User: The target is a bacterial MaoC family dehydratase.

Target sequence: MERSIRIGQCASMRRTITEADVVLFAAITGDQNSVHIDELAARESRFGRRIAHGMLAAGLISAVLGMHLPGPGTIYLKQTLNFRKPIYVNDTVTTRVEVIGLREDKPIATLLTTVTNQDGVVVVDGESLVYCDQCRIDGSDPARPESTGQ

Starting minibinder: GGEERRRKEERVDEILQQVYALIEELGEALHGNKKADKQDEKDFNKGVDMMYDILDAIDNPEVPLEKIEKMFEEYVRVVKKRIKKLRQ

Backbone model:
Amino acid sequence: MERSIRIGQCASMRRTITEADVVLFAAITGDQNSVHIDELAARESRFGRRIAHGMLAAGLISAVLGMHLPGPGTIYLKQTLNFRKPIYVNDTVTTRVEVIGLREDKPIATLLTTVTNQDGVVVVDGESLVYCDQCRIDGSDPARPESTGQ
Amino acid sequence: GGEERRRKEERVDEILQQVYALIEELGEALHGNKKADKQDEKDFNKGVDMMYDILDAIDNPEVPLEKIEKMFEEYVRVVKKRIKKLRQ
Repeated sequence: MERSIRIGQCASMRRTITEADVVLFAAITGDQNSVHIDELAARESRFGRRIAHGMLAAGLISAVLGMHLPGPGTIYLKQTLNFRKPIYVNDTVTTRVEVIGLREDKPIATLLTTVTNQDGVVVVDGESLVYCDQCRIDGSDPARPESTGQ
Repeated sequence: GGEERRRKEERVDEILQQVYALIEELGEALHGNKKADKQDEKDFNKGVDMMYDILDAIDNPEVPLEKIEKMFEEYVRVVKKRIKKLRQ
């Protein structure tokens, strides 16, 4: 059996975070902090404009993991997050994941996770630990030949 | 003071962008090289370790910018050398 995931492999998704996204997230989670929903309060804040919830943007990491890499069947085990900069309403962010570790004894991968805005600024970073059958190390990868250095 | 902290923050933002861009490029080079072996994976892991050393230094308020700059310069040198090797 051949695994489909290799160290160095990456995936990304781009998304404009809209007012509708923020309002929906606030409604679903109950996080109605005024900096997310009240433009006058946000204008008076240190942010100057409404910001997305940090956890909304971090949820985009979950989407890349579950939809693209490792993809369907991925089970989320752990996520670290650093909220480095605010994400403003209508920012366009790119969420990127990169395989930086694969365990030999279990189908568990470590992925570097980053979210960058339209200006290339890192707004969120961290790493995820996931379980997935695609992460199992037990044979050659059908998409990539083995190294000739073996 | 405050101006020094603002300058450090701006430079750190630039360093972070480049640190992540380079480890991503290294990963792409590794993944794209059909002849990459276990030693190349170990060299990639060294790059990841260096990246985390820089991230830890950035998160430590006692670490001066000059030290972070030196760590970053060595990281760039090592990682770019690995990328070049993988793309030959």

Every structure and outcome here is computed, and none is measured.

The first trial is I23→F in the binder. True or false: the variant and the starting design are predicted to bind about equally.

Reply: False; predicted binding is far worse. Binder I23, on helix 1, only grazes target E98 and L112, and with phenylalanine no reliable binding pose emerges. There may be too little room for a ring. The starting design stays.

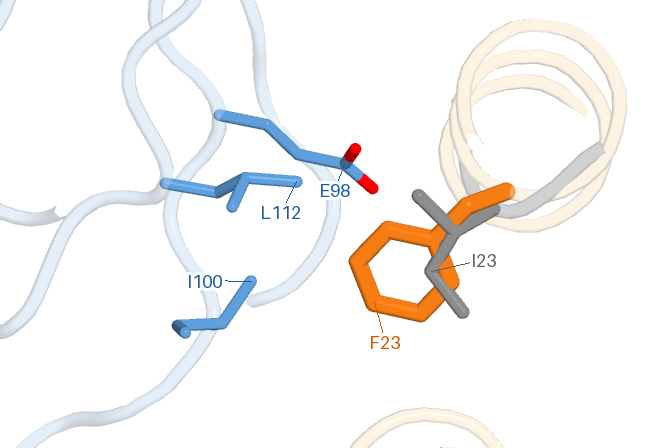
I23→F overlaid on the earlier pose near target E98, I100 and L112, with the old side chain gray, the new one orange and target residues blue. In every panel, a dashed line is a polar contact in that particular model; the text goes by what most predictions agree on, which may be fewer bonds.

User: Is E28→D a stronger or weaker binder than the starting design?

Reply: Weaker, by prediction, so E28 stays. This helix 1 glutamate lightly touches target G8, C10 and R96, while the variant cannot be placed with confidence. Aspartate keeps the charge but is shorter, so reach toward R96 may matter.

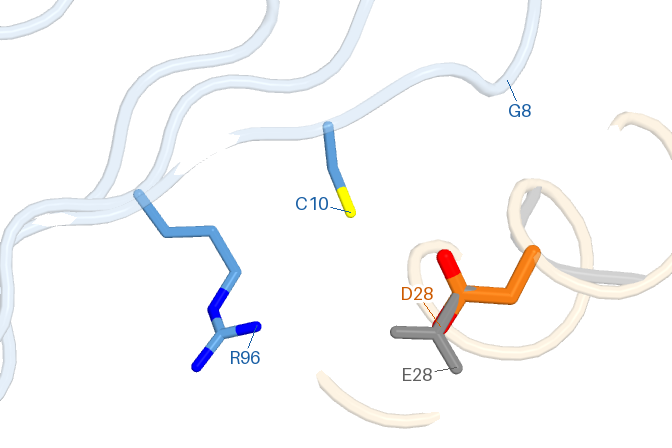
E28→D overlaid on the earlier pose, with target G8, C10 and R96.

User: Estimate whether V48→F improves, impairs or maintains binding.

Reply: It is expected to impair binding and is dropped. V48, on helix 2, rests against target I100. Phenylalanine is also hydrophobic, but it leaves the pose uncertain, perhaps because it overfills that space.

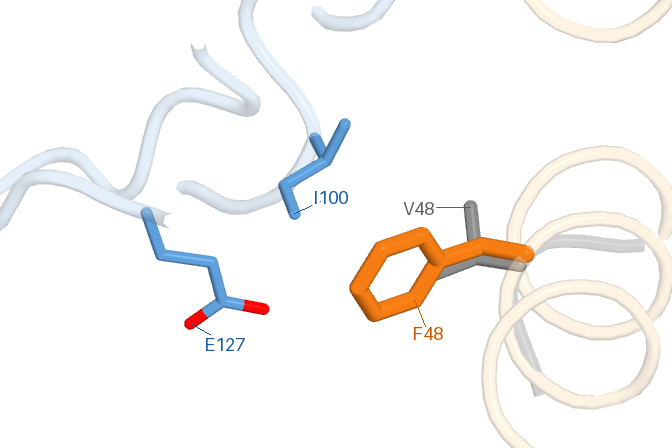
V48→F beside target I100 and E127.

User: True or false: F44→Y leaves predicted binding about the same.

Reply: False; the variant is predicted to bind better. F44, on helix 2, lies against target I7 and I100. Tyrosine keeps those contacts, adds target G8, and hydrogen-bonds to target E98 and the V99 backbone. The hydroxyl appears to satisfy polar groups beside a hydrophobic patch, outweighing a lost contact between binder Q17 and target V121. This becomes the best design so far.

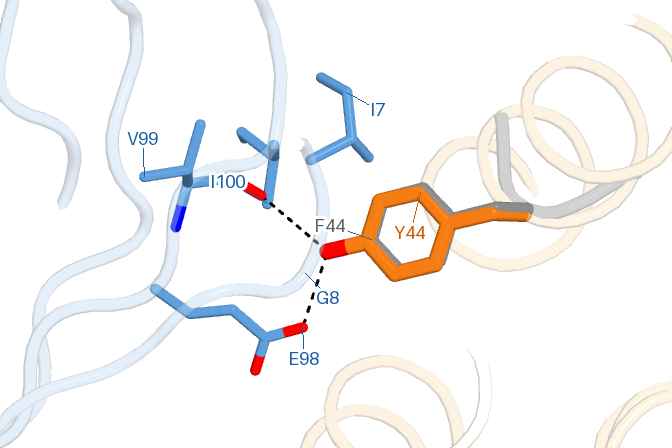
F44→Y among target I7, G8, E98, V99 and I100.

User: Does L16→F make a stronger or weaker binder than the best design so far?

Reply: Far weaker in the prediction, so L16 stays. This helix 1 leucine leans on target R84, and the variant has no dependable pose. A broad, rigid ring may not fit where leucine does.

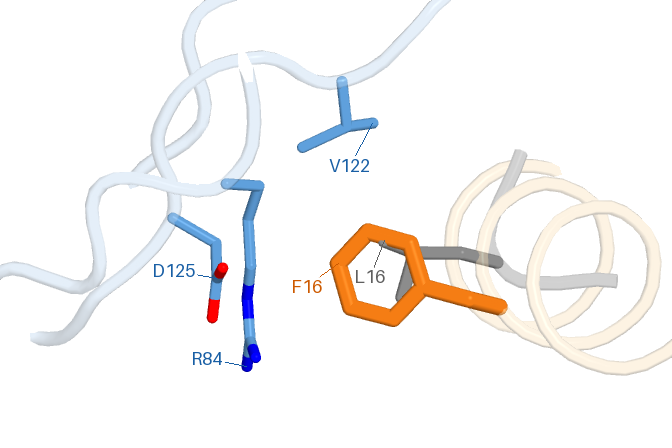
L16→F near target R84, V122 and D125.

User: Would I23→V improve, impair or maintain binding?

Reply: It is predicted to maintain it. Valine brushes target E98 and L112 just as isoleucine does, suggesting that this position tolerates a slightly smaller side chain though not a bulky ring. With no clear gain, I23 is kept.

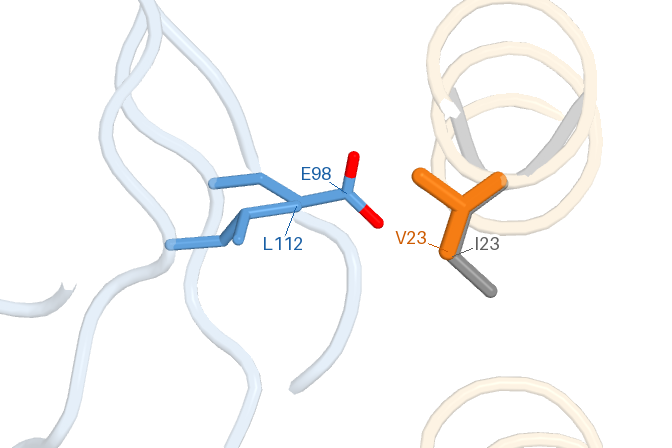
I23→V beside target E98 and L112.

User: Claim: H31→K and the best design so far bind about equally in the predictions. True or false?

Reply: False; computed binding is worse, and lysine is not adopted. H31, on helix 1, contacts target R6 and Q9 and hydrogen-bonds to R6 through its backbone. Lysine retains only the Q9 contact. A flexible, positive side chain is probably a poorer neighbor for arginine than a flat ring is.

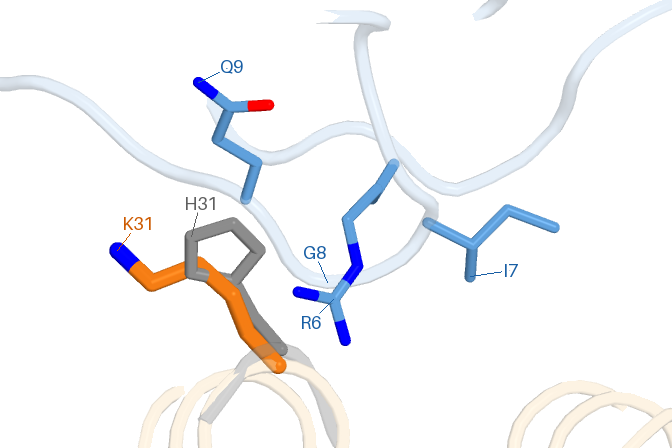
H31→K alongside target R6, I7, G8 and Q9.

User: Is Y20→E/E41→F stronger or weaker than the best design so far?

Reply: It is predicted to be far weaker, and neither substitution is kept. Y20, on helix 1, covers target L112, T114, V122 and D125 and hydrogen-bonds to D125. Binder E41, on helix 2, has no lasting target contact. The variant lacks a trustworthy pose. Losing the ring and putting a negative charge near D125 is a plausible cause, but this trial cannot separate the substitutions.

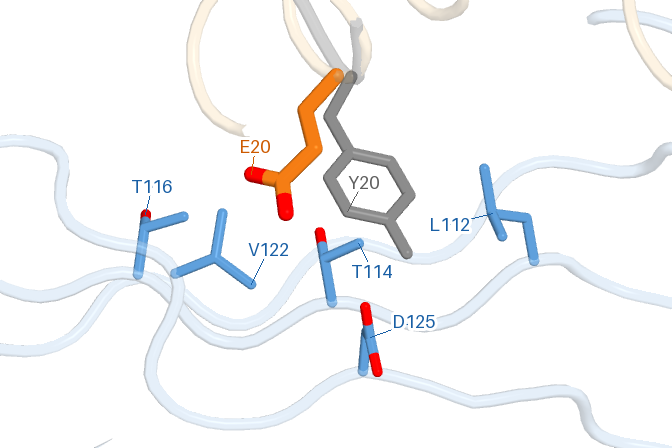
Y20→E overlaid on the earlier pose, with target L112, T114, T116, V122 and D125.

User: Estimate the effect of E24→N: does binding improve, decline or hold?

Reply: Predicted binding holds, so the best design so far is unchanged. E24, on helix 1, forms a salt bridge with target R96. Asparagine still lies against R96 and makes a hydrogen bond instead, so the charge here seems dispensable.

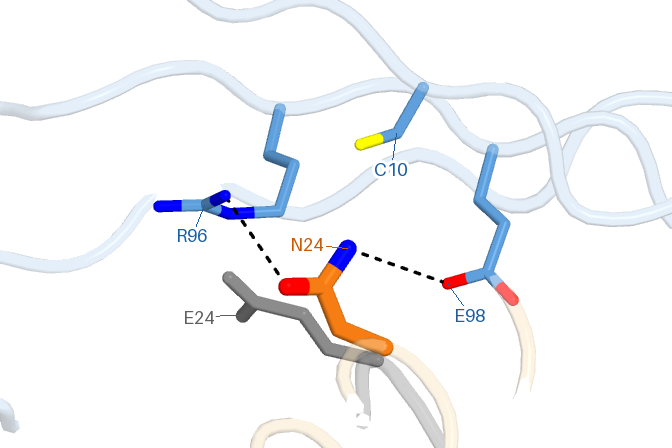
E24→N near target C10, R96 and E98.

User: True or false: V48→A is expected to bind about as well as the best design so far.

Reply: False; it is expected to bind worse. Alanine loses valine's contact with target I100 and finds no steady replacement. Since phenylalanine also fares worse, the site seems to favor a medium-sized hydrophobic side chain. V48 stays.

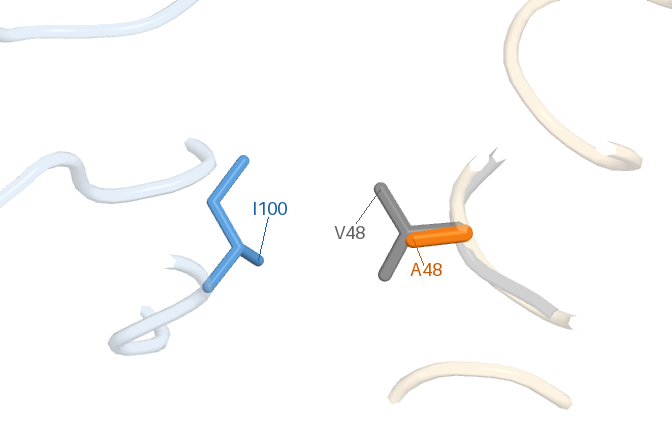
V48→A opposite target I100.

User: Is the Y20→F variant a stronger or weaker binder?

Reply: Weaker, as modelled, so Y20 stays. The ring still covers target L112, T114, V122 and D125, but the hydrogen bond to D125 disappears, and binder L16 loses its contact with target R84. Only the hydroxyl is removed, which suggests that it helps seat this stretch of helix 1.

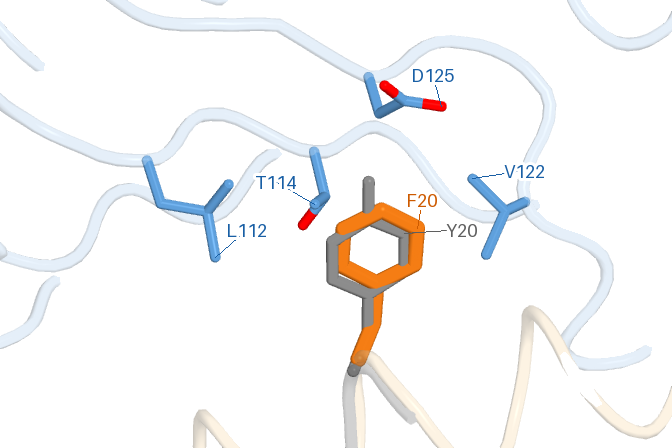
Y20→F against target L112, T114, V122 and D125.

User: Should G27→L improve, impair or maintain binding?

Reply: It is predicted to impair binding severely and is discarded. G27, on helix 1, just meets target G8 and E98, and leucine yields no credible pose. Having no side chain probably lets the helix approach the target's strands closely.

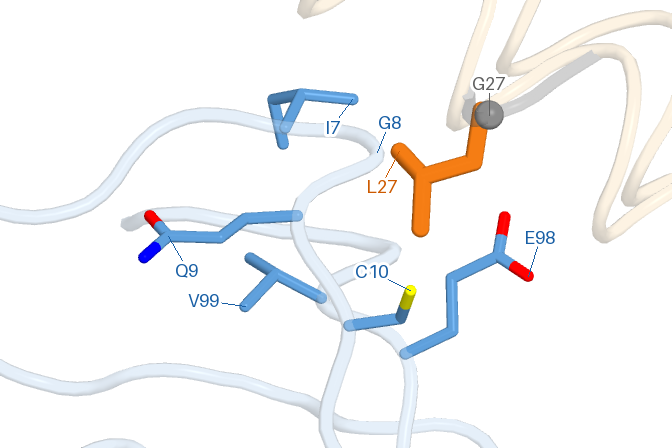
G27→L overlaid on the earlier pose, with target I7, G8, Q9, C10, E98 and V99.

User: Claim: H31→Y makes little difference to predicted binding. True or false?

Reply: False; predicted binding improves. Tyrosine preserves the backbone hydrogen bond to target R6 and the contacts with R6 and Q9, and it also reaches target G8, which binder Y44 gives up. Unlike lysine, the larger ring may offer a flat surface for this segment to rest on. Y31 joins Y44 in the best design so far.

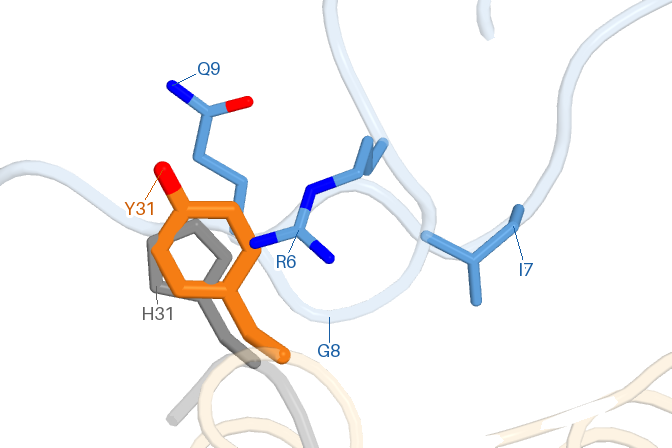
H31→Y alongside target R6, I7, G8 and Q9.

User: Is N45→H/L55→V stronger or weaker than that design?

Reply: Stronger, by prediction, and both helix 2 substitutions carry forward. N45 only skims target I100, whereas histidine lies against target I7 and hydrogen-bonds to the I100 backbone. Binder L55 grazes target R84 and D125, and valine grazes only R84. Binder Q17 also picks up a hydrogen bond to the backbone of target G120. The histidine contacts could explain the gain, but neither substitution is tested alone.

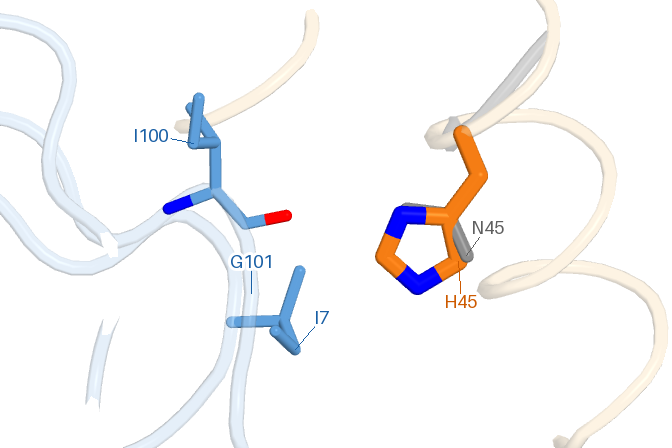
N45→H near target I7, I100 and G101.

User: Estimate whether E24→A improves, impairs or maintains binding.

Reply: It is expected to improve binding, and A24 is adopted. Alanine gives up the salt bridge to target R96 and makes only faint contact with R96 and target E98, so the contacts do not explain the gain. Removing the charge seems insufficient, since asparagine brings no benefit in an earlier design. Alanine's small size or its preference for helices may help.

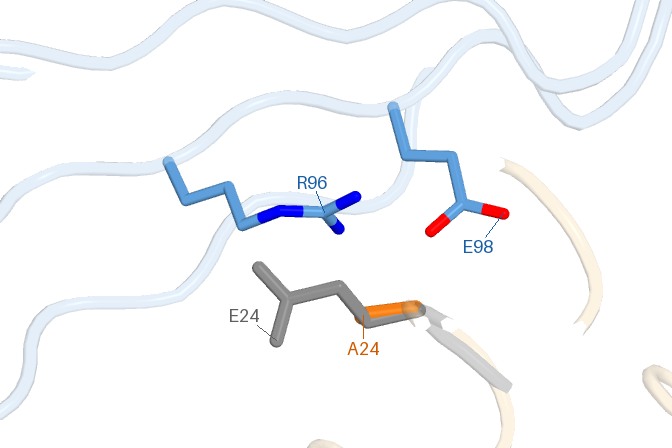
E24→A beside target R96 and E98.

User: True or false: G32→E and the best design so far are predicted to bind about equally.

Reply: True, they are about equal in the prediction. Neither glycine nor glutamate makes a persistent target contact from this helix 1 position, which probably explains the indifference. G32 is retained.

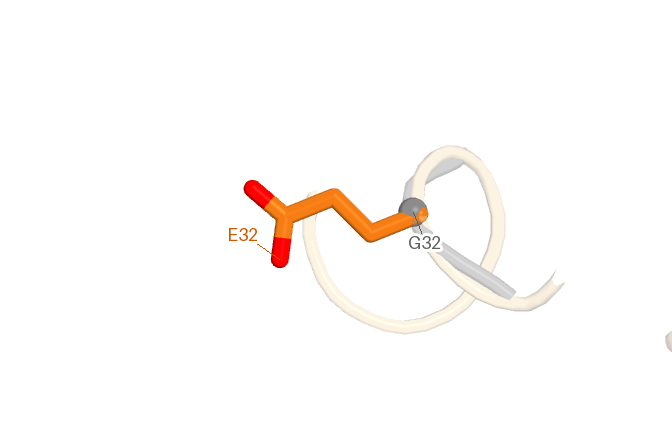
G32→E, with no target residue close enough to be drawn.

User: Does G27→R give a stronger or weaker binder?

Reply: A far weaker one, as computed, so G27 stays. Glycine's light contact with target G8 and E98 gives way to an unreliable pose. Arginine could in principle pair with E98, yet it fares badly like leucine, pointing to bulk as the likely problem.

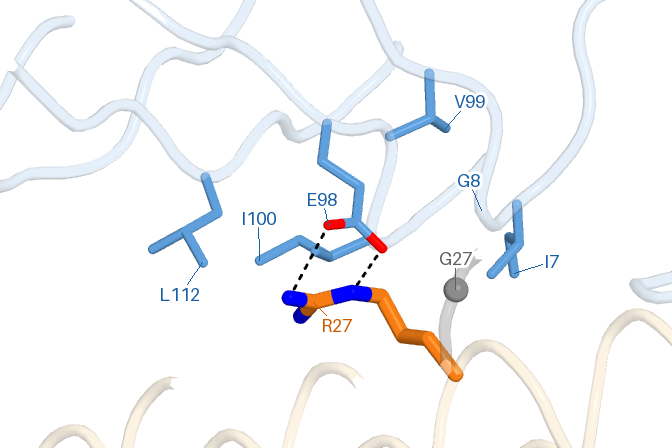
G27→R among target I7, G8, E98, V99, I100 and L112.

User: Which design is best overall?

Reply: The one carrying E24→A/H31→Y/F44→Y/N45→H/L55→V. It is predicted to bind far better than the starting design, and its interface is modelled with confidence.

Final sequence: GGEERRRKEERVDEILQQVYALIAELGEALYGNKKADKQDEKDYHKGVDMMYDIVDAIDNPEVPLEKIEKMFEEYVRVVKKRIKKLRQ

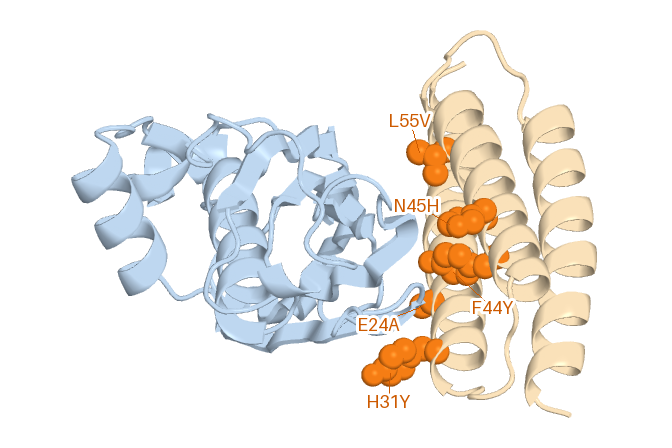
The whole final complex, with the target pale blue, the binder pale orange and side chains that differ from the start as orange spheres.

User: What does this target want from a binder?

Reply: The predictions favor tyrosines that combine packing with hydrogen bonding. Binder Y20 covers the target patch around L112 and V122 and bonds to D125. Binder Y44 lies on target I7 and I100 and bonds to E98 and the V99 backbone. Binder Y31 spreads over target R6, G8 and Q9, with its backbone bonding to R6.

Around these, the favored design places hydrophobic binder residues against the target: L16 on R84 and V122, L30 on I7, V48 on I100, and M51 on L112. Binder Y52 also meets target I100 and bonds to E127, while binder Q17 bonds to the target G120 backbone. Binder D13, E28 and D59 form salt bridges with target K85, R96 and R84, respectively. Of these supporting positions, only 16, 28 and 48 are probed by substitution.

The predictions also favor glycine at binder position 27, alanine at 24, and isoleucine or valine at 23. H45 and V55 are favored as a pair, although neither is among the final model's main contacts. What they disfavor is bulk at 27, phenylalanine at 16, 23 or 48, shortening E28 or V48, lysine at 31, and removing the hydroxyl of Y20.